# Substitutions in a minibinder against a DUF3240 protein

The target is a DUF3240 domain-containing protein from Synergistales.

Target sequence: MKFVWIFCNQSIAPEIIELLESIEVDGYTVWRHVLGHHRGCRTHWADAVWPGENWAILVVENAGKAWYLTEELKKMKQRRAIHHAGLRVFVQDGELMV

Starting binder sequence: PSKMEILLEIIEIAEKLVEESGNPELDRLLRMFKGIAEDGNPTAEDFRFGYKQFKKFRKKFGGEVDVSDIIKILKKYANQQ

Predicted structure:
Amino acid sequence: MKFVWIFCNQSIAPEIIELLESIEVDGYTVWRHVLGHHRGCRTHWADAVWPGENWAILVVENAGKAWYLTEELKKMKQRRAIHHAGLRVFVQDGELMV
Amino acid sequence: PSKMEILLEIIEIAEKLVEESGNPELDRLLRMFKGIAEDGNPTAEDFRFGYKQFKKFRKKFGGEVDVSDIIKILKKYANQQ
């Protein structure tokens, strides 16, 4: 299984959720109101790279759907010209034990 | 047949169609299905997603590449547990 971590500004979260539903992922978990910092950004902790709050979204899927999701997120970032820190996606291996 | 056996049959058909057509969107679908097979546990949700994607592919490329056999298989197993 792949753990897909998506960190984004709330402004693009609806499009990301729509994508997740179109892929028919088993589920996803959302953490709202997360704070982060990137070296080189002059924003305060409460201020993300973009106005508004940041979200963290976890999706656990097979390698095929995880790959497809990451490819679509790359397209979204390019198409919307999203700042480097405004959408970040990390993938790690893991197992569903229960 | 098991869901894995069904998935491998779809992959085999799709591999031949990609080789014959060189269609890059079909190659994307094939790559996605190979990734599903790597985890060894295909689900009904995986077949339902595939069914939707191959129907969209046929609407756009059905005159170039005949995916009817793949769609028929996916339709049969998309709603099974």

All structures and binding effects here are model predictions, and experiments might show otherwise.

## 1. E45D and D46S

How do E45D and D46S affect the starting binder, our first reference?

Computed binding goes down. In the reference, binder Asp46 forms a hydrogen bond with target Asn62 and a salt bridge with Lys65, while its helix 3 neighbor Glu45 only grazes the target. The variant has no reliable placement. Losing the salt bridge may matter, but neither substitution is tested alone.

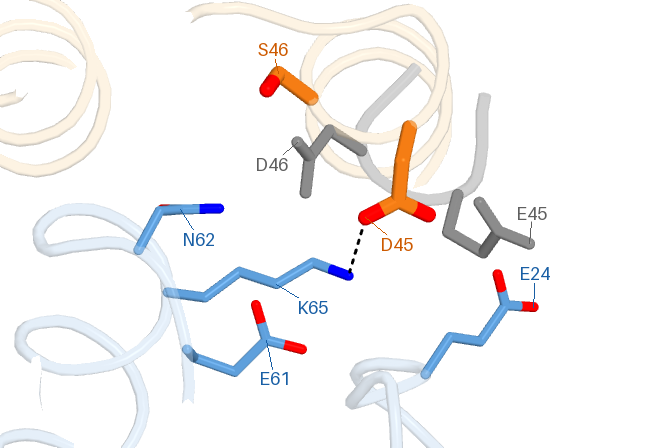
D46S and E45D, with old side chains in gray, new ones in orange, and target Glu24, Glu61, Asn62 and Lys65 in blue. Here and below, any dashes link polar atoms that lie close in one sampled model; a bond that most other predictions lack is treated as absent in the text.

## 2. R31W and D39M

What follows from R31W and D39M in helix 2?

The predicted effect is negative. Binder Arg31 originally rests against target Trp67, and binder Asp39 touches target Asn62 and hydrogen-bonds to the backbone of Ala63. Methionine is poorly suited to that bond, a possible cause, though the new contacts are too uncertain to read.

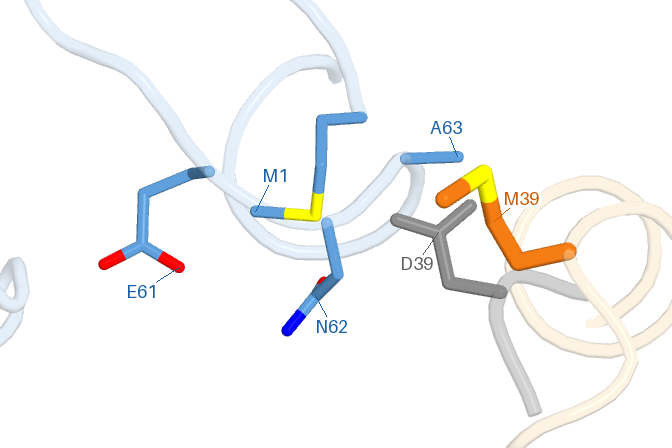
D39M beside target Met1, Glu61, Asn62 and Ala63.

## 3. R31F

What does R31F do alone?

It is predicted to be deleterious. Phenylalanine could in principle stack on target Trp67, yet no dependable complex emerges. Arginine's reach or charge may suit this spot better than a rigid ring does.

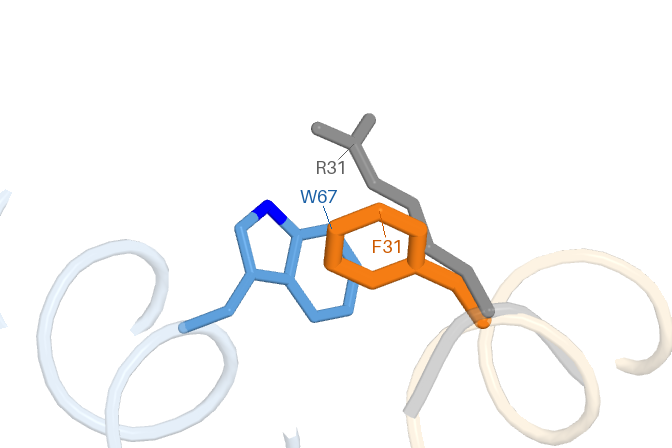
R31F, overlaid on the reference pose, with target Trp67.

## 4. D46K and F49M

How does the binder fare with D46K and F49M in helix 3?

It is less likely to bind, by the model. Binder Phe49 normally lies against target Ser22, Ile23, Lys65 and Tyr68. Methionine gives up that broad ring, while lysine at 46 reverses the charge facing target Lys65. Either could hurt, and the variant's position is unresolved.

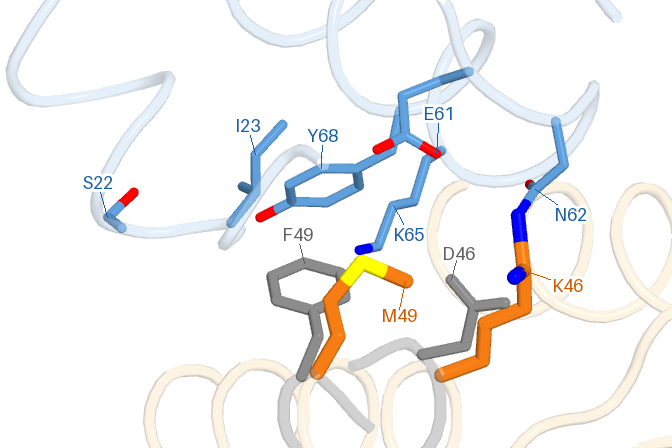
F49M and D46K with target Ser22, Ile23, Glu61, Asn62, Lys65 and Tyr68.

## 5. R28L and D46N

What is the effect of pairing R28L with D46N?

The variant is expected to be a weaker binder. Arg28, in binder helix 2, contacts target Trp67 and pairs with Glu72, but sits near the positive Lys75. The substitutions remove the charges behind two salt bridges, to target Glu72 and Lys65. With no trustworthy pose, this step alone cannot divide the blame.

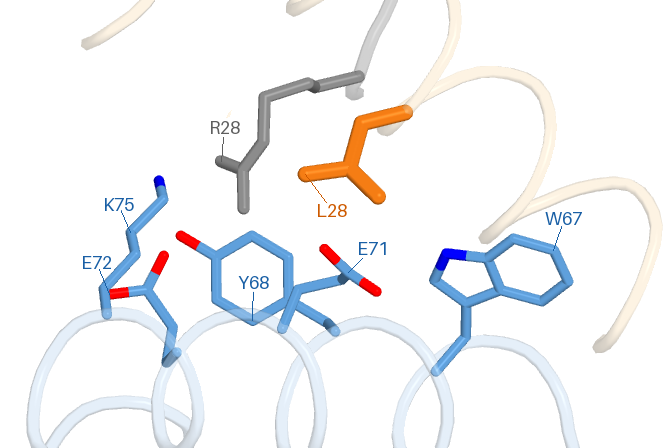
R28L among target Trp67, Tyr68, Glu71, Glu72 and Lys75.

## 6. R31Q and D39Y

Which way do R31Q and D39Y move the prediction?

Computed binding falls. Glutamine offers target Trp67 a shorter, neutral neighbor, and tyrosine puts a bulky ring where aspartate bonded to the backbone of target Ala63. Crowding is conceivable, but the model settles on no clear arrangement.

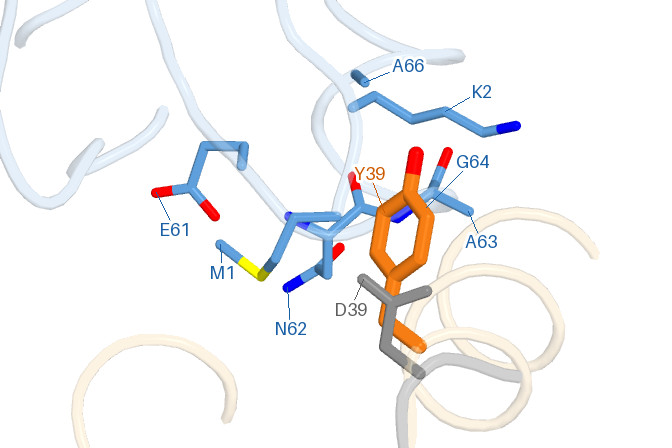
D39Y, overlaid on the reference pose, with target residues including Lys2, Asn62, Ala63 and Gly64.

## 7. R28I and K52N

What happens with R28I and K52N?

The pair is predicted to be deleterious, so the starting design remains the reference. Lys52, in binder helix 3, forms a salt bridge with target Glu24, as binder Arg28 does with target Glu72. Neither replacement can do that, and isoleucine's branching near the backbone may also fit poorly. The variant cannot be placed reliably.

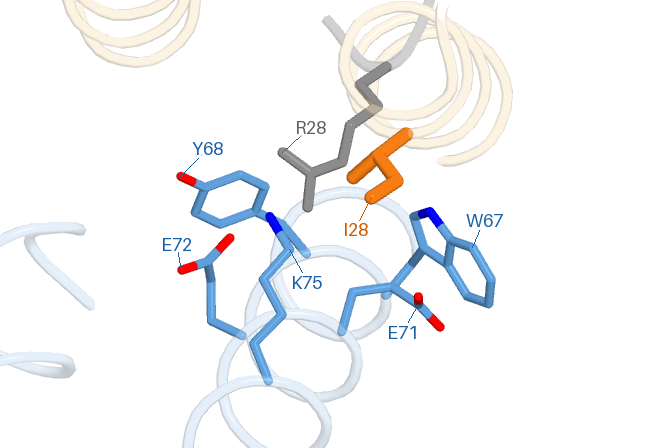
R28I with target Trp67, Tyr68, Glu71, Glu72 and Lys75.

## 8. R28L

What does R28L do by itself?

Computed binding goes up sharply, and this variant becomes the reference. Leu28 trades arginine's contacts for packing against target Tyr68, Glu71 and Glu72, and the binder shifts. Binder Leu29 now reaches target Tyr68, binder Arg31 leaves target Trp67 for a salt bridge with Glu71, and binder Asp39 lets go of target Asn62 and Ala63.

Nonpolar packing and relief from repulsion by target Lys75 plausibly outweigh the lost salt bridge. Step 5 differs only by D46N, which marks that substitution as costly alongside Leu28.

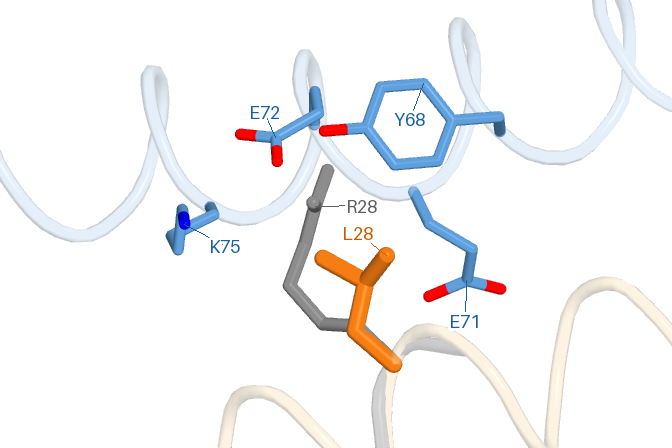
R28L, with the earlier binder overlaid on the new pose, beside target Tyr68, Glu71, Glu72 and Lys75.

## 9. E38A and Q53L

How does the new reference respond to E38A and Q53L?

The predicted effect is positive, and both are carried forward. Position 53, in binder helix 3, touches target Tyr68 before and after, and leucine may be the better partner for that ring. Binder position 38 makes no lasting target contact in either form, though alanine could stabilize helix 2. Their separate shares are unknown.

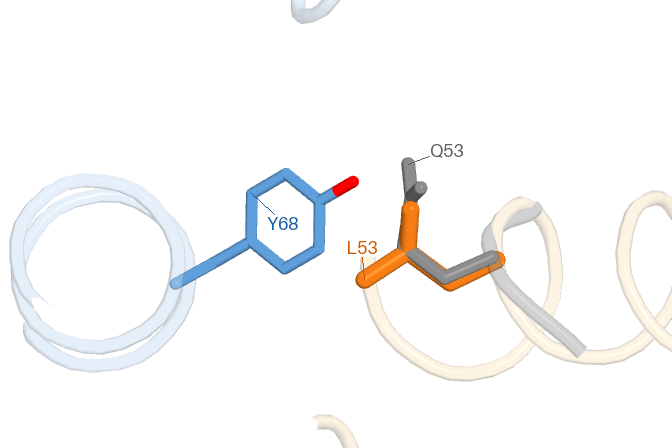
Q53L next to target Tyr68.

## 10. D39N

What comes of D39N?

The variant is much less likely to bind, by the model. In the current reference, binder Asp39 forms a salt bridge with target Lys2 and both touches and hydrogen-bonds to Trp67. Asparagine is similar in size but neutral, and yields no convincing complex, suggesting that the negative charge matters.

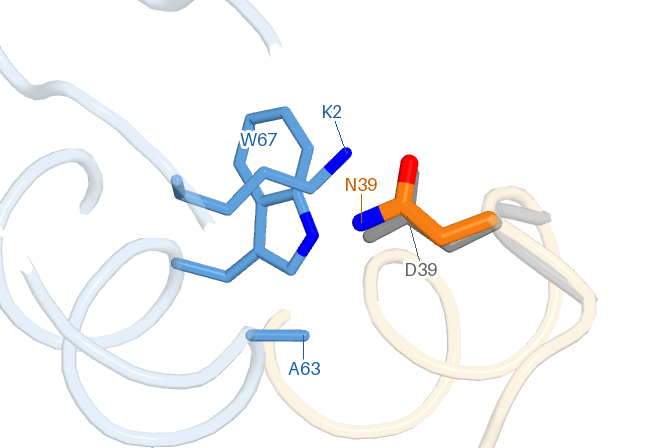
D39N, overlaid on the reference pose, with target Lys2, Ala63 and Trp67.

## 11. L29V and I36P

What do L29V and I36P do in helix 2?

Computed binding drops steeply. In the reference, binder Leu29 meets target Tyr68, and binder Ile36 covers target Ala63 and Gly64. The variant's contacts are undetermined. Proline lacks the backbone hydrogen that a helix uses for bonding, making it the likelier culprit, though the shorter valine may contribute.

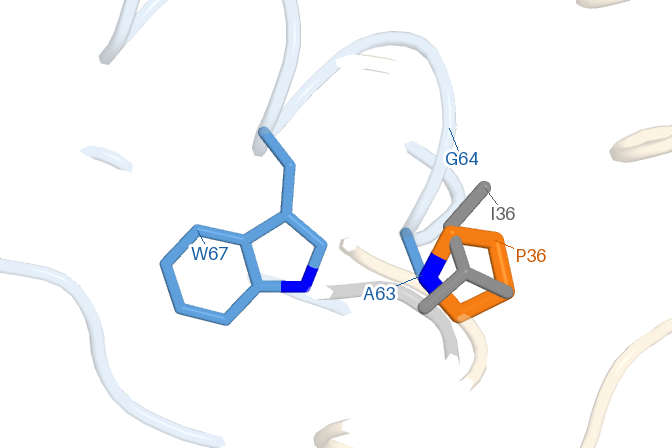
I36P, overlaid on the reference pose, with target Ala63, Gly64 and Trp67.

## 12. L28Y and G35A

How do L28Y and G35A compare with the reference?

The variant is expected to be a stronger binder and takes over as the reference. Tyr28 keeps leucine's contacts with target Tyr68, Glu71 and Lys75, adds Trp67, and hydrogen-bonds to Glu72. Binder Ala35 presses against target Trp67, where glycine offered a backbone hydrogen bond.

Elsewhere, binder Arg31 regains target Trp67, and binder Asp39 settles against target Lys2 and Ala63. Binder Leu29 loses target Tyr68, and binder Glu25 loses both a salt bridge to target Lys75 and an unfavorable approach to Glu72. Fuller coverage of Trp67 may explain the gain, which belongs to the pair.

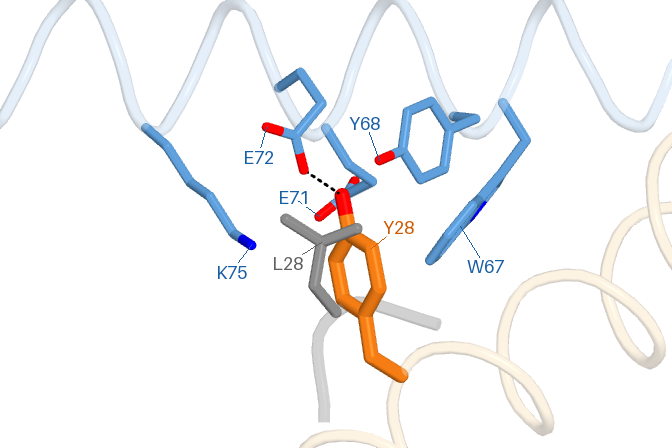
L28Y among target Trp67, Tyr68, Glu71, Glu72 and Lys75.

## 13. A35G and D46S

What results from A35G with D46S?

The predicted effect is strongly negative. Glycine removes the methyl group lying on target Trp67 and may loosen the helix. Serine may be too short for the hydrogen bond that binder Asp46 now makes to the backbone of target Gly64. No reliable structure is available to distinguish these explanations.

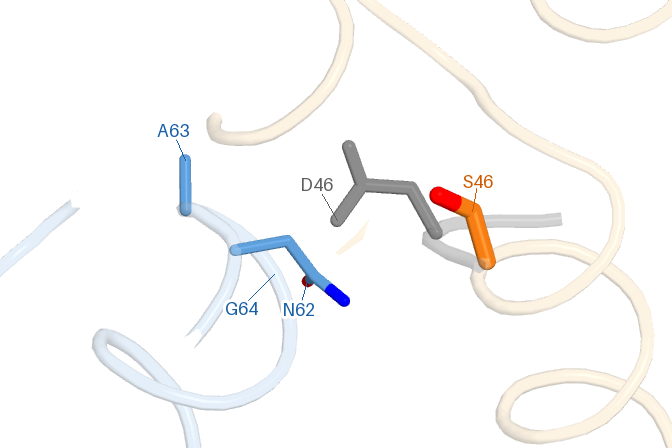
D46S near target Asn62, Ala63 and Gly64.

## 14. F49Y

What does adding a hydroxyl through F49Y do?

It is predicted to be highly deleterious. Binder Phe49 nestles among target Ile23, Gly64, Lys65 and Tyr68, whereas tyrosine retains only Lys65 and Tyr68. The site probably lacks room, or a hydrogen-bond partner, for the hydroxyl.

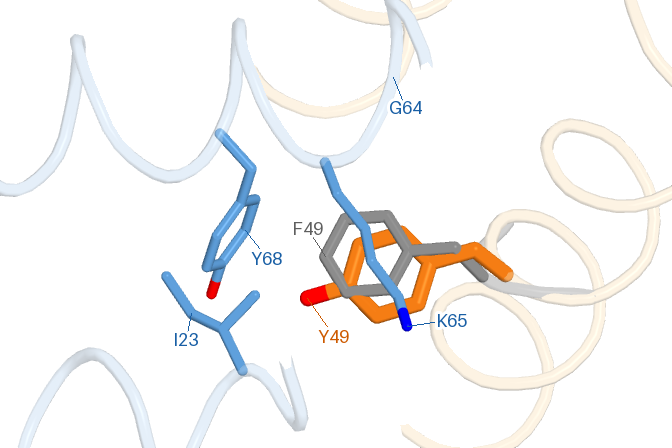
F49Y with target Ile23, Gly64, Lys65 and Tyr68.

## 15. I6A and M32V

How does the design fare with I6A and M32V?

Computed binding declines. Binder Met32 lies across target Gly64 and Trp67, while valine meets Tyr68 and Glu71 instead. Binder Tyr28 gains a hydrogen bond to the backbone of target Glu72, but it and binder Arg31 both lose target Trp67. Thr43, in a binder loop, also loses its bond to target Asn62.

Uncovering Trp67 is a plausible cause. Binder position 6, in helix 1, has no persistent target contact, but alanine there might weaken the fold.

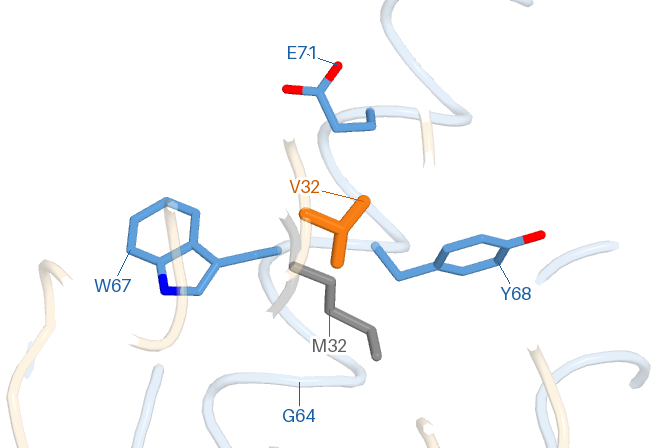
M32V with target Gly64, Trp67, Tyr68 and Glu71.

## 16. E45Q

What is the effect of E45Q?

It is predicted to be about neutral, and the reference keeps Glu45. The glutamate rests on target Asn62, which glutamine only brushes. Neither that contact nor the charge appears to contribute much.

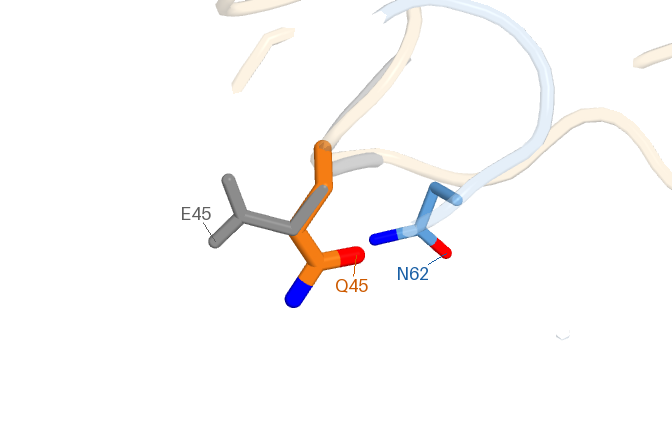
E45Q beside target Asn62.

## 17. R31H and M32F

What happens with R31H and M32F?

The variant is expected to be a weaker binder. His31 still touches target Trp67 but lacks arginine's salt bridge to Glu71, while binder Phe32 preserves methionine's contacts with target Gly64 and Trp67. Binder Thr43 and Glu45 also part from target Asn62. These losses could explain the result, though neither substitution is isolated.

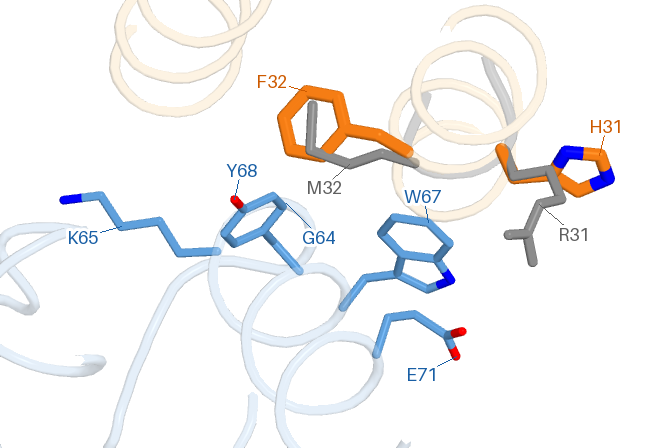
M32F and R31H with target Gly64, Lys65, Trp67, Tyr68 and Glu71.

## What the predictions favor

The best design is that of step 12, which differs from the start by R28Y, G35A, E38A and Q53L and is expected to be a much stronger binder.

Its sequence: PSKMEILLEIIEIAEKLVEESGNPELDYLLRMFKAIAADGNPTAEDFRFGYKLFKKFRKKFGGEVDVSDIIKILKKYANQQ

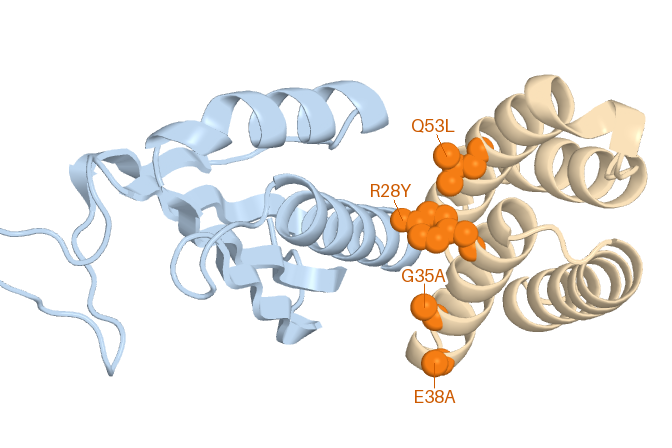
The whole final complex, with the target in pale blue, the binder in pale orange, and side chains that differ from the start as orange spheres.

The predictions favor covering target Trp67, Tyr68 and Gly64 with largely nonpolar side chains from binder helices 2 and 3. The clearest evidence supports leucine over arginine at binder position 28 and phenylalanine over tyrosine at 49. Tyr28 with Ala35 improves computed binding further, as does Leu53 with Ala38. The binder's Met32 and Ile36 complete this surface.

Around it, the model favors matched polar partners: binder Asp39 with target Lys2, binder Arg31 with target Glu71, binder Lys52 with target Glu24, and binder Asp46 with the backbone of target Gly64. Binder position 45 tolerates glutamine.

On the binder, the predictions argue against neutralizing Asp39 or Asp46, adding a hydroxyl at 49, or placing an aromatic ring at 31. Less directly, from paired substitutions, they also discourage proline at 36, glycine at 35, and valine or phenylalanine at 32.